# Mutations in a minibinder for a PilZ domain-containing protein

The target is a PilZ domain-containing protein from metagenomes.

Target sequence: MGAKKYPRRLRAYTKVAANGTGIVRSDLIQRGQVLACQSIGFRNRTGARGNLELYIEETGTLTFIADQTTPLANRWYWYPYAQHIKEGERIEAQQASCLADDELDLHVIGYVTFGVEEVTT

Starting binder sequence: DYRAYELLKKVGLDGYSIVPSFEVEDENGNEIILALLKDEEKDEYYFAIVSENGELLEFEFLQ

The two are predicted to dock like this:
């Protein structure tokens, strides 16, 4: 009856295309999976820009998780986000006032479980 | 956690702060510990995987 937990890390990288809000997104959670996020990391390798905001994104809808005022350049910021995201959702980080060619990293560390409900009905 | 700390100590990684750690299973059902580690003096992070037998399976500097 208990779901087995398998390690899962989602790594994402983007190079900002134009000055403005920089956006980096994880891959979507696969069908039948639930990701229990244990930490969400963000870094702008290139510069100190505006505020960071973290979201759960689903089909263009954003649900706010956390923010960080004025992250320093080339420094990781880790959020102990102990909530679940499910199929069709992903983690999205946005940073205000990025410059073109800024390099953004997103790293989600946690574990997945598979659709145990299907097995136990 | 105490168990995670003891396993990290066995592999020489007790000098880091544990940001989180948690227990999961590998593909064969063996218990492993995942840890995000911080070097508090350098403000640098590492990702580590340690087996329940005290073997270091992965150690990665998160640039």
């Amino acid at each position: 009856m208990g779901a087995k937990k398998y390690p899962r890390r989602l790594r994402a990288y983007t190079k900002v295309a134009a000055n403005g809000t920089g956006i980096v997104r994880s891959d979507l959670i696969q069908r039948g999976q639930v990701l229990a996020c244990q930490s969400i990391g963000f870094r702008n390798r290139t510069g100190a820009r505006g505020n960071l905001e973290l979201y759960i994104e689903e089909t263009g809808t954003l649900t706010f998780i956390a923010d960080q005022t004025t992250p320093l350049a080339n420094r990781w910021y880790w959020y102990p986000y102990a909530q679940h995201i499910k199929e069709g959702e992903r983690i999205e980080a946005q940073q205000a006032s990025c410059l073109a060619d800024d390099e953004l990293d997103l790293h989600v560390i946690g574990y997945v479980t598979f659709g145990v409900e299907e097995v136990t009905t | 956690d105490y168990r995670a700390y003891e396993l990290l100590k066995k592999v020489g990684l007790d000098g880091y702060s544990i940001v989180p750690s948690f227990e999961v299973e590998d593909e064969n059902g063996n218990e492993i510990i995942l840890a995000l580690l911080k070097d508090e003096e350098k403000d640098e992070y590492y990702f580590a995987i340690v087996s329940e037998n005290g073997e270091l399976l992965e150690f990665e500097f998160l640039q």

All structures and binding outcomes here are computed predictions, not measurements.

## 1. D26->I, D43->M, Q63->A

The starting binder is the first template, the design that variants are built from and compared with. Its D26 (strand 1) grazes target Y6, D43 (strand 3) forms a salt bridge with target R75, and the backbone of terminal Q63 hydrogen-bonds to target R43.

Together, the mutations are predicted to strongly disfavor binding. The variant cannot be placed reliably on the target. Losing the salt bridge may contribute, since methionine is uncharged.

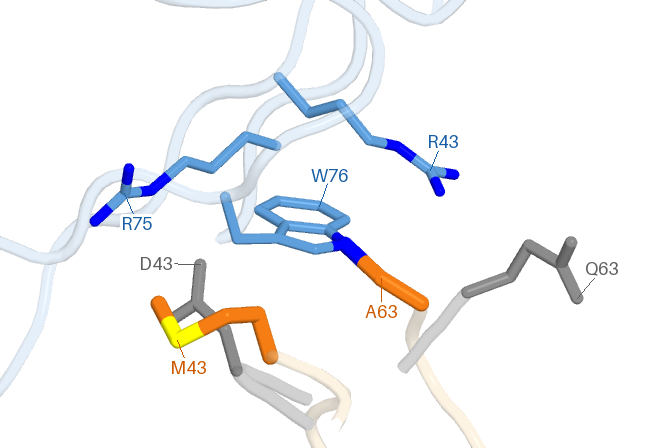
Q63->A and D43->M near target R43, R75 and W76, with old side chains gray, new ones orange and target residues blue. Here and below, any dashes link polar atoms that lie close in one sampled model; the text counts only contacts that most of the models share.

## 2. P20->R, F47->M, L62->F

Binder P20 (strand 1) rests against target S39, F47 (strand 3) against target R9 and I109, and L62 (terminal loop) against target W78 and H107.

These mutations push predicted binding downward. R20 hydrogen-bonds to the target backbone at Q38 and P80, and F62 adds target W76. However, M47 and binder L36 both lose target I109, so weaker packing there may outweigh the gains.

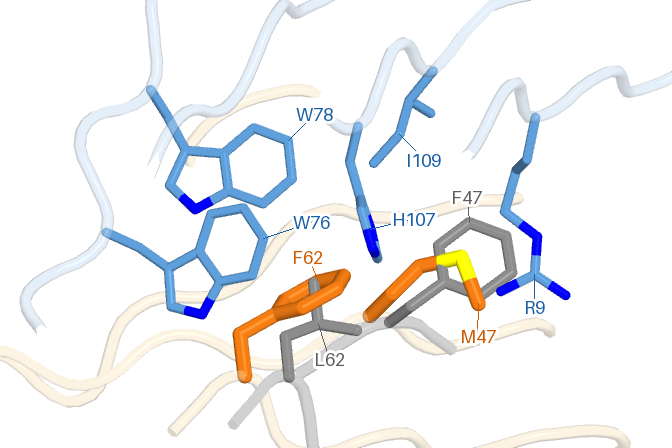
L62->F and F47->M with target R9, W76, W78, H107 and I109.

## 3. E25->Q, L34->N, E58->A

Binder E25 (strand 1) forms a salt bridge with target K4 and a backbone hydrogen bond with target K5. L34 (strand 2) touches target P7, and E58 (strand 4) pairs with target R9.

The computed effect is highly unfavorable, and no dependable complex emerges. Removing acids that face basic residues while making a hydrophobic contact polar plausibly explains this.

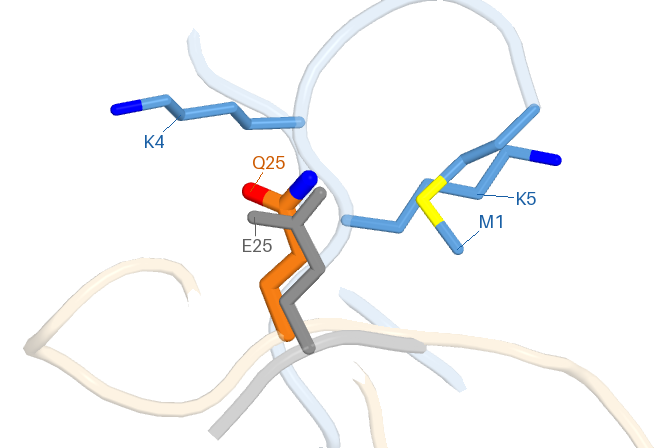
E25->Q beside target M1, K4 and K5.

## 4. L62->I

Binder L62, in the terminal loop, lies against target W78 and H107.

The L62->I variant is a stronger predicted binder and becomes the template. Isoleucine keeps those contacts and adds target W76. Its branching nearer the backbone probably fits this aromatic patch better while staying hydrophobic.

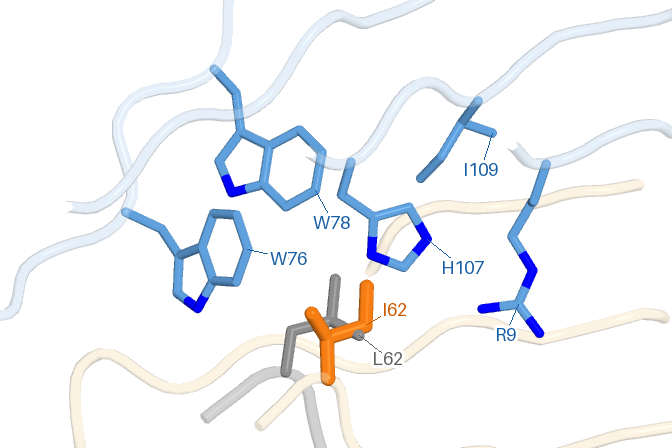
L62->I with target W76, W78, H107 and I109.

## 5. F22->Q, L36->W, I62->L

Binder F22 (strand 1) covers target Q38, I109, G110 and Y111. L36 (strand 2) meets target W78 and I109, and I62 meets target W76, W78 and H107.

In the prediction, this variant looks like a far worse binder than the template. Its position on the target is unresolved. The starting binder accommodates L62, so the likelier causes are losing the F22 ring or crowding by W36.

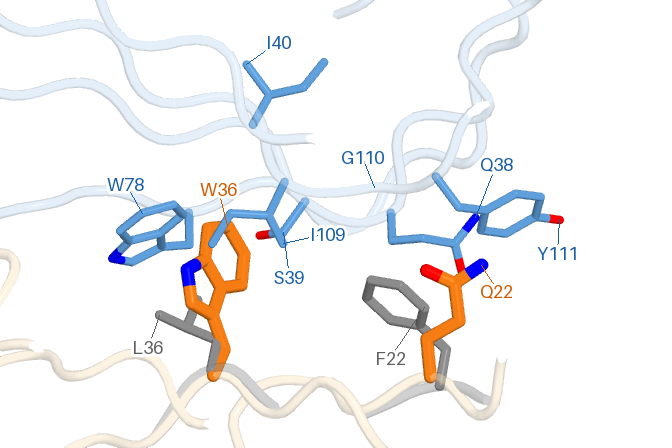
L36->W and F22->Q, overlaid on the template's pose, near target Q38, W78, I109 and Y111.

## 6. P20->N, G29->D, F47->Y

Binder P20 touches target S39, G29 (strand 2) has no lasting target contact, and F47 lies against target R9 and I109.

The binder carrying these mutations is predicted to outperform the template and replaces it. N20 hydrogen-bonds to target S39 and the Q38 backbone, D29 forms a salt bridge with target K4, and Y47 preserves the ring's contacts. The new polar interactions probably help, although no mutation is tested alone.

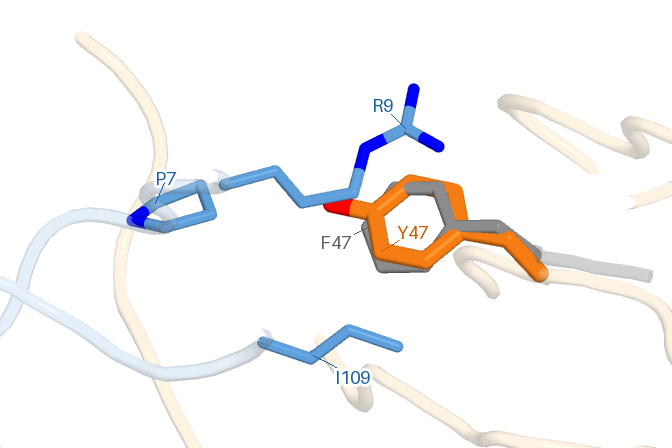
F47->Y with target P7, R9 and I109.

## 7. D26->M, L34->W, E58->D

Binder D26 skims target Y6, L34 touches target P7, and E58 forms a salt bridge with target R9.

This set strongly disfavors binding in the model. M26 now meets target P7, bulky W34 shifts to target I109, and D58 loses its bridge, perhaps because it is shorter. Binder D29 also loses packing with target K4, suggesting a disturbed fit.

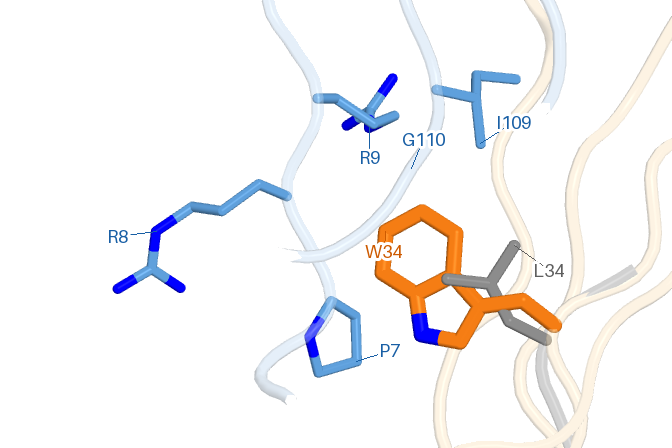
L34->W with target P7, R9 and I109.

## 8. D43->E, E60->A, Q63->I

Binder D43 pairs with target R75, E60 (strand 4) with target R9 and R11, and the Q63 backbone with target R43.

The mutations lower predicted binding. E43 only brushes R75 and A60 has no stable contact, while I63 keeps the backbone bond. The lost salt bridges are the likely cause, and at position 43 keeping the charge does not preserve the bridge.

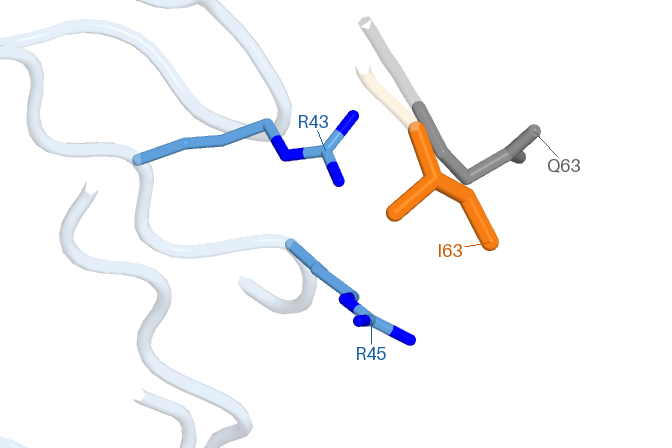
Q63->I near target R43 and R45.

## 9. F22->L, Q63->L

Binder F22 spans target Q38, I109, G110 and Y111, and the Q63 backbone bonds to target R43.

The modelled effect on binding is unfavorable. L63 adds a backbone bond to target W76, but L22 loses target I109 and G110, and binder E25 loses its backbone bond to target K5. Leucine may fill this site less well than a flat ring.

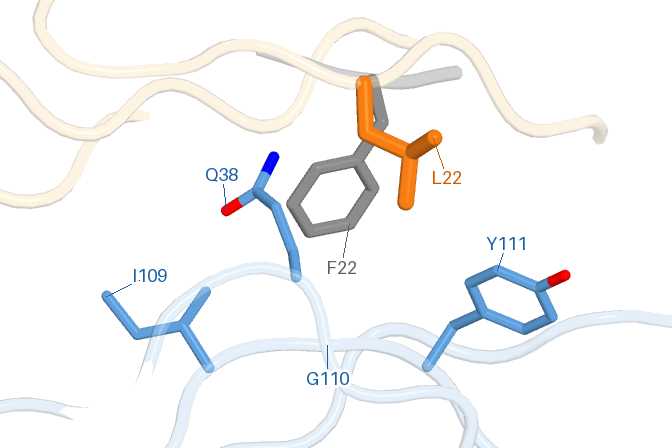
F22->L with target Q38, I109, G110 and Y111.

## 10. Y45->R

Binder Y45 (strand 3) lies against target W76 and W78.

The Y45->R variant is predicted to bind far more weakly than the template, and it has no reliable placement. This single mutation suggests that the tryptophans need an aromatic partner. Arginine also brings positive charge toward an already basic surface.

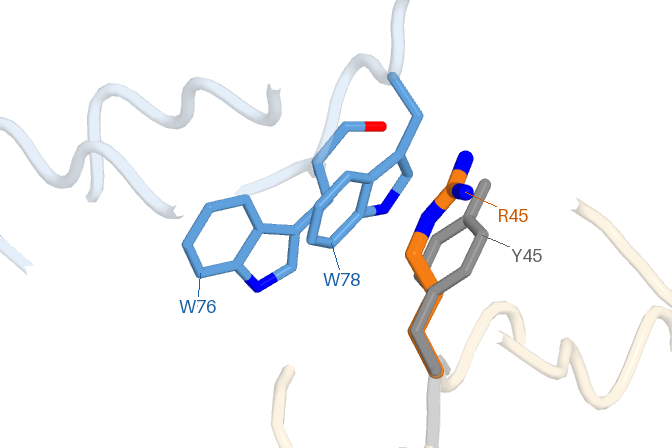
Y45->R, overlaid on the template's pose, with target W76 and W78.

## 11. F22->Y, D26->E, D29->E

Binder F22 covers target Q38, I109, G110 and Y111, D26 grazes target Y6, and D29 pairs with target K4.

As modelled, the variant looks like a worse binder than the template. Y22 hydrogen-bonds to target Y111 but loses I109 and G110. E26 touches target K4, while E29 loses the salt bridge, and binder E25 loses its backbone bond to target K5. Even conservative changes appear to shift this edge of the interface.

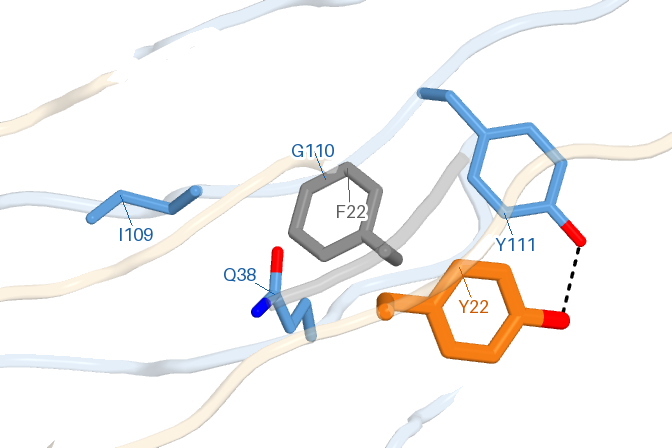
F22->Y with target Q38, I109, G110 and Y111.

## 12. E25->K, D29->G

Binder E25 makes a backbone hydrogen bond with target K5, and D29 a salt bridge with target K4.

With these mutations, the binder is expected to underperform the template. Both interactions disappear, and K25 hardly reaches K5. The target's lysines probably prefer acidic neighbors to another positive charge.

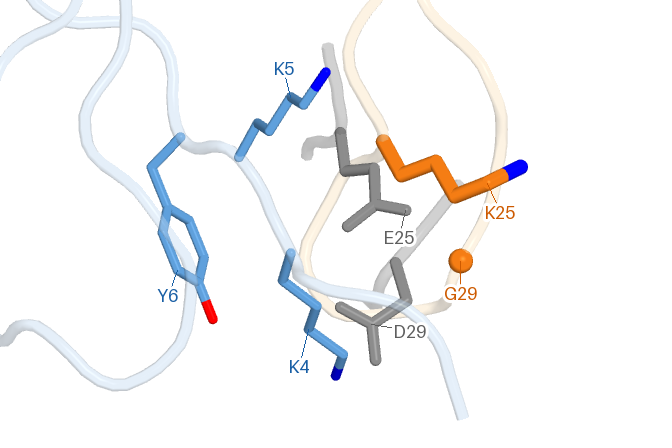
E25->K and D29->G with target K4, K5 and Y6.

## 13. D26->V, L36->M

Binder D26 lightly contacts target Y6, and L36 sits against target W78.

The pair is predicted to disfavor binding strongly, and no trustworthy complex is obtained. Flexible methionine may fit less snugly than leucine, or D26 may support the binder's fold. The contacts do not settle which.

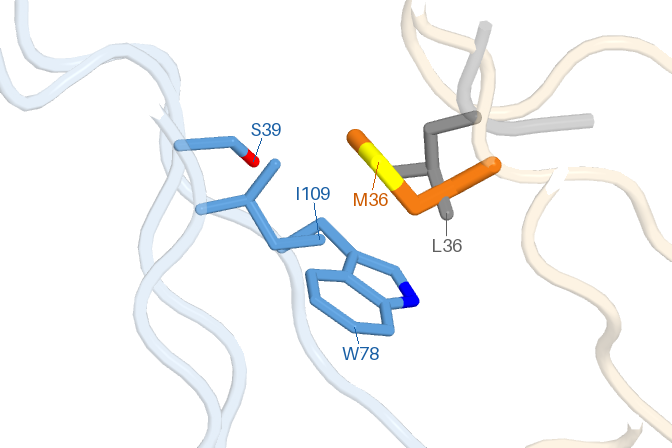
L36->M with target S39, W78 and I109.

## 14. D14->E, E25->D, Q63->N

Binder D14 (loop) has no lasting target contact. The backbones of E25 and Q63 bond to target K5 and R43, respectively.

These mutations push predicted binding upward, and the variant becomes the template. D25 keeps its backbone bond, adds hydrogen bonding to the K5 backbone and touches target K4. E14 and N63 gain no contacts, so the shorter acid at position 25 is a plausible but unisolated cause.

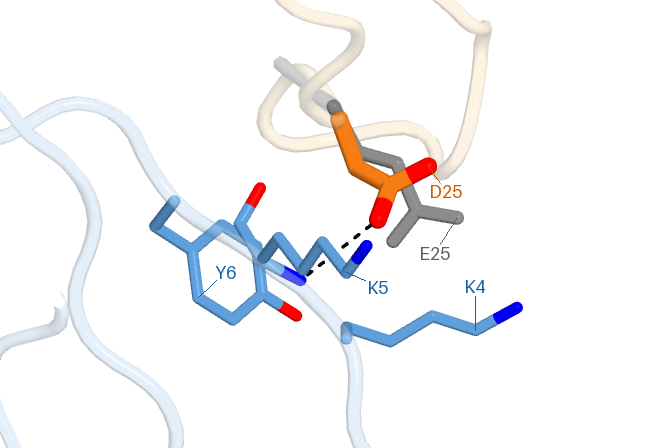
E25->D with target K4, K5 and Y6.

## 15. Y47->Q, I62->N, N63->Y

Binder Y47 touches target R9 and I109, I62 touches target W76, W78 and H107, and the N63 backbone bonds to target R43.

The computed effect is unfavorable. Q47 hydrogen-bonds to R9, N62 to W76 and H107, and Y63 to R43 and W76. These bonds apparently fail to offset reduced hydrophobic packing and the lost salt bridge between binder E60 and target R9.

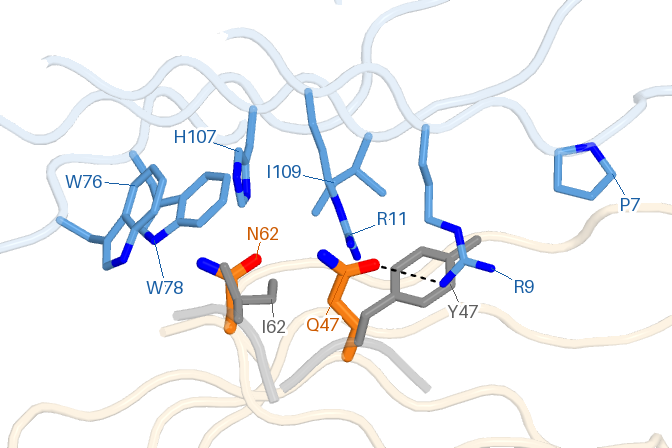
I62->N and Y47->Q with target R9, W76, W78, H107 and I109.

## 16. L36->E, I62->E

Binder L36 and I62 both meet target W78, and I62 also reaches target W76 and H107.

This variant is a much weaker predicted binder than the template and finds no reliable position. Although acids suit the target's basic residues, burying them against tryptophans probably costs too much in lost hydration.

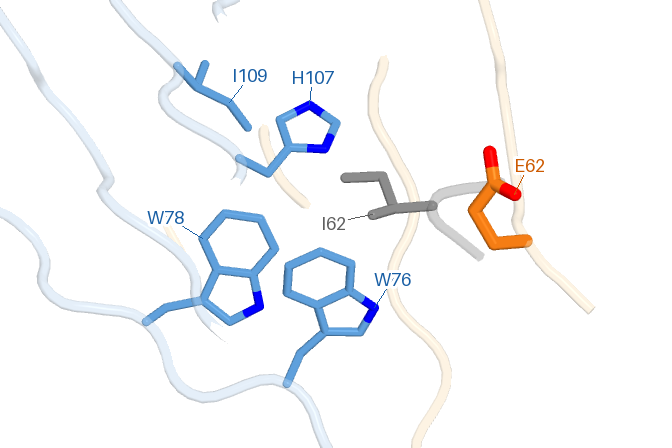
I62->E, overlaid on the template's pose, with target W76, W78, H107 and I109.

## 17. N20->Q, D25->Q, Y47->L

Binder N20 hydrogen-bonds to target Q38 and S39, D25 engages target K4 and K5, and Y47 touches target R9 and I109.

The variant looks like a far worse binder than the template in the model. Q20 loses S39 and Q25 loses K4, while L47 keeps both partners. Losing the acid and the ring may matter, but these modest contact changes do not fully explain the drop.

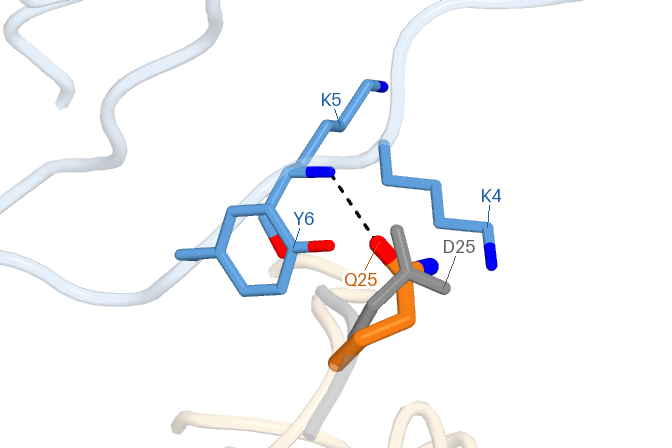
D25->Q with target K4, K5 and Y6.

## 18. E23->I, V24->A

In binder strand 1, E23 grazes target K5, and V24 touches target K5, P7 and Y111.

The binder carrying this pair is predicted to outperform the template and takes its place. I23 remains marginal to the interface, and A24 loses Y111, so contacts do not explain the gain. Isoleucine may stabilize the strand, or alanine may let it sit closer.

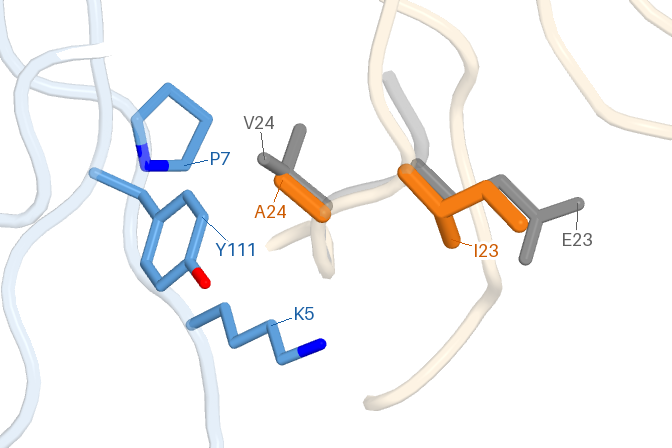
V24->A and E23->I with target K5, P7 and Y111.

## 19. N28->D, V50->I, F61->L

Binder N28 (loop), V50 (strand 3) and F61 (strand 4) make no lasting target contacts.

The mutations have a roughly neutral influence on predicted binding, and the template stays. The new residues also remain outside the interface, which probably explains this, although binder N63 loses its bond to target R43.

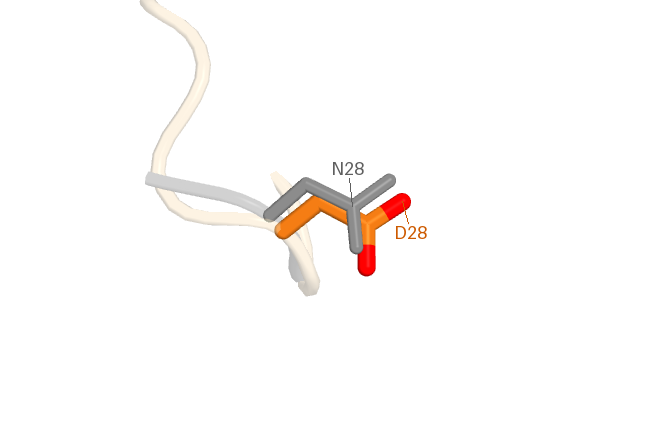
N28->D, with no target residue close enough to show.

## What the target wants from a binder

The best design is variant 18, with a confidently modelled interface and far better predicted binding than the start. It carries D14->E, P20->N, E23->I, V24->A, E25->D, G29->D, F47->Y, L62->I and Q63->N.

Final sequence: DYRAYELLKKVGLEGYSIVNSFIADDENDNEIILALLKDEEKDEYYYAIVSENGELLEFEFIN

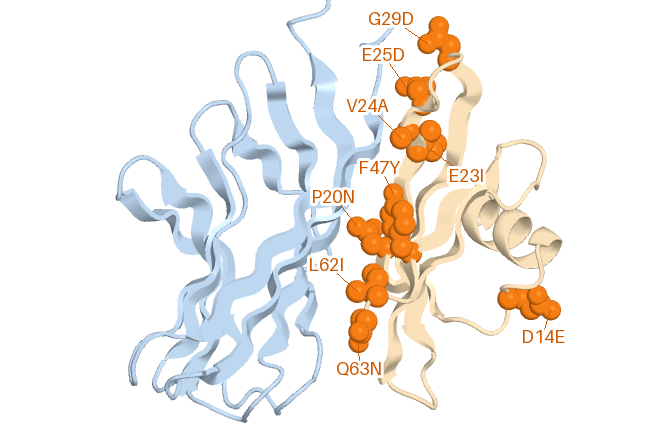
The final complex, with the target pale blue, the binder pale orange and side chains that differ from the start as orange spheres.

The predictions favor a hydrophobic center. Binder F22 and Y47 place rings against target I109, while Y45, L36 and I62 cover the target's tryptophan patch. Binder A24 and L34 meet target P7.

Around this center, they favor acids facing basic residues: binder D25 and D29 near target K4 and K5, D43 at target R75, and E60 at target R9 and R11. Binder N20 supplies a short polar side chain for target Q38 and S39, and position 63 acts mainly through its backbone.

The predictions argue against charges on the tryptophan patch, replacing F22 or D26, enlarging L34 or L36, and removing or lengthening the interface acids. Only L62->I and Y45->R are tested alone, so the other preferences are inferred from combined mutations.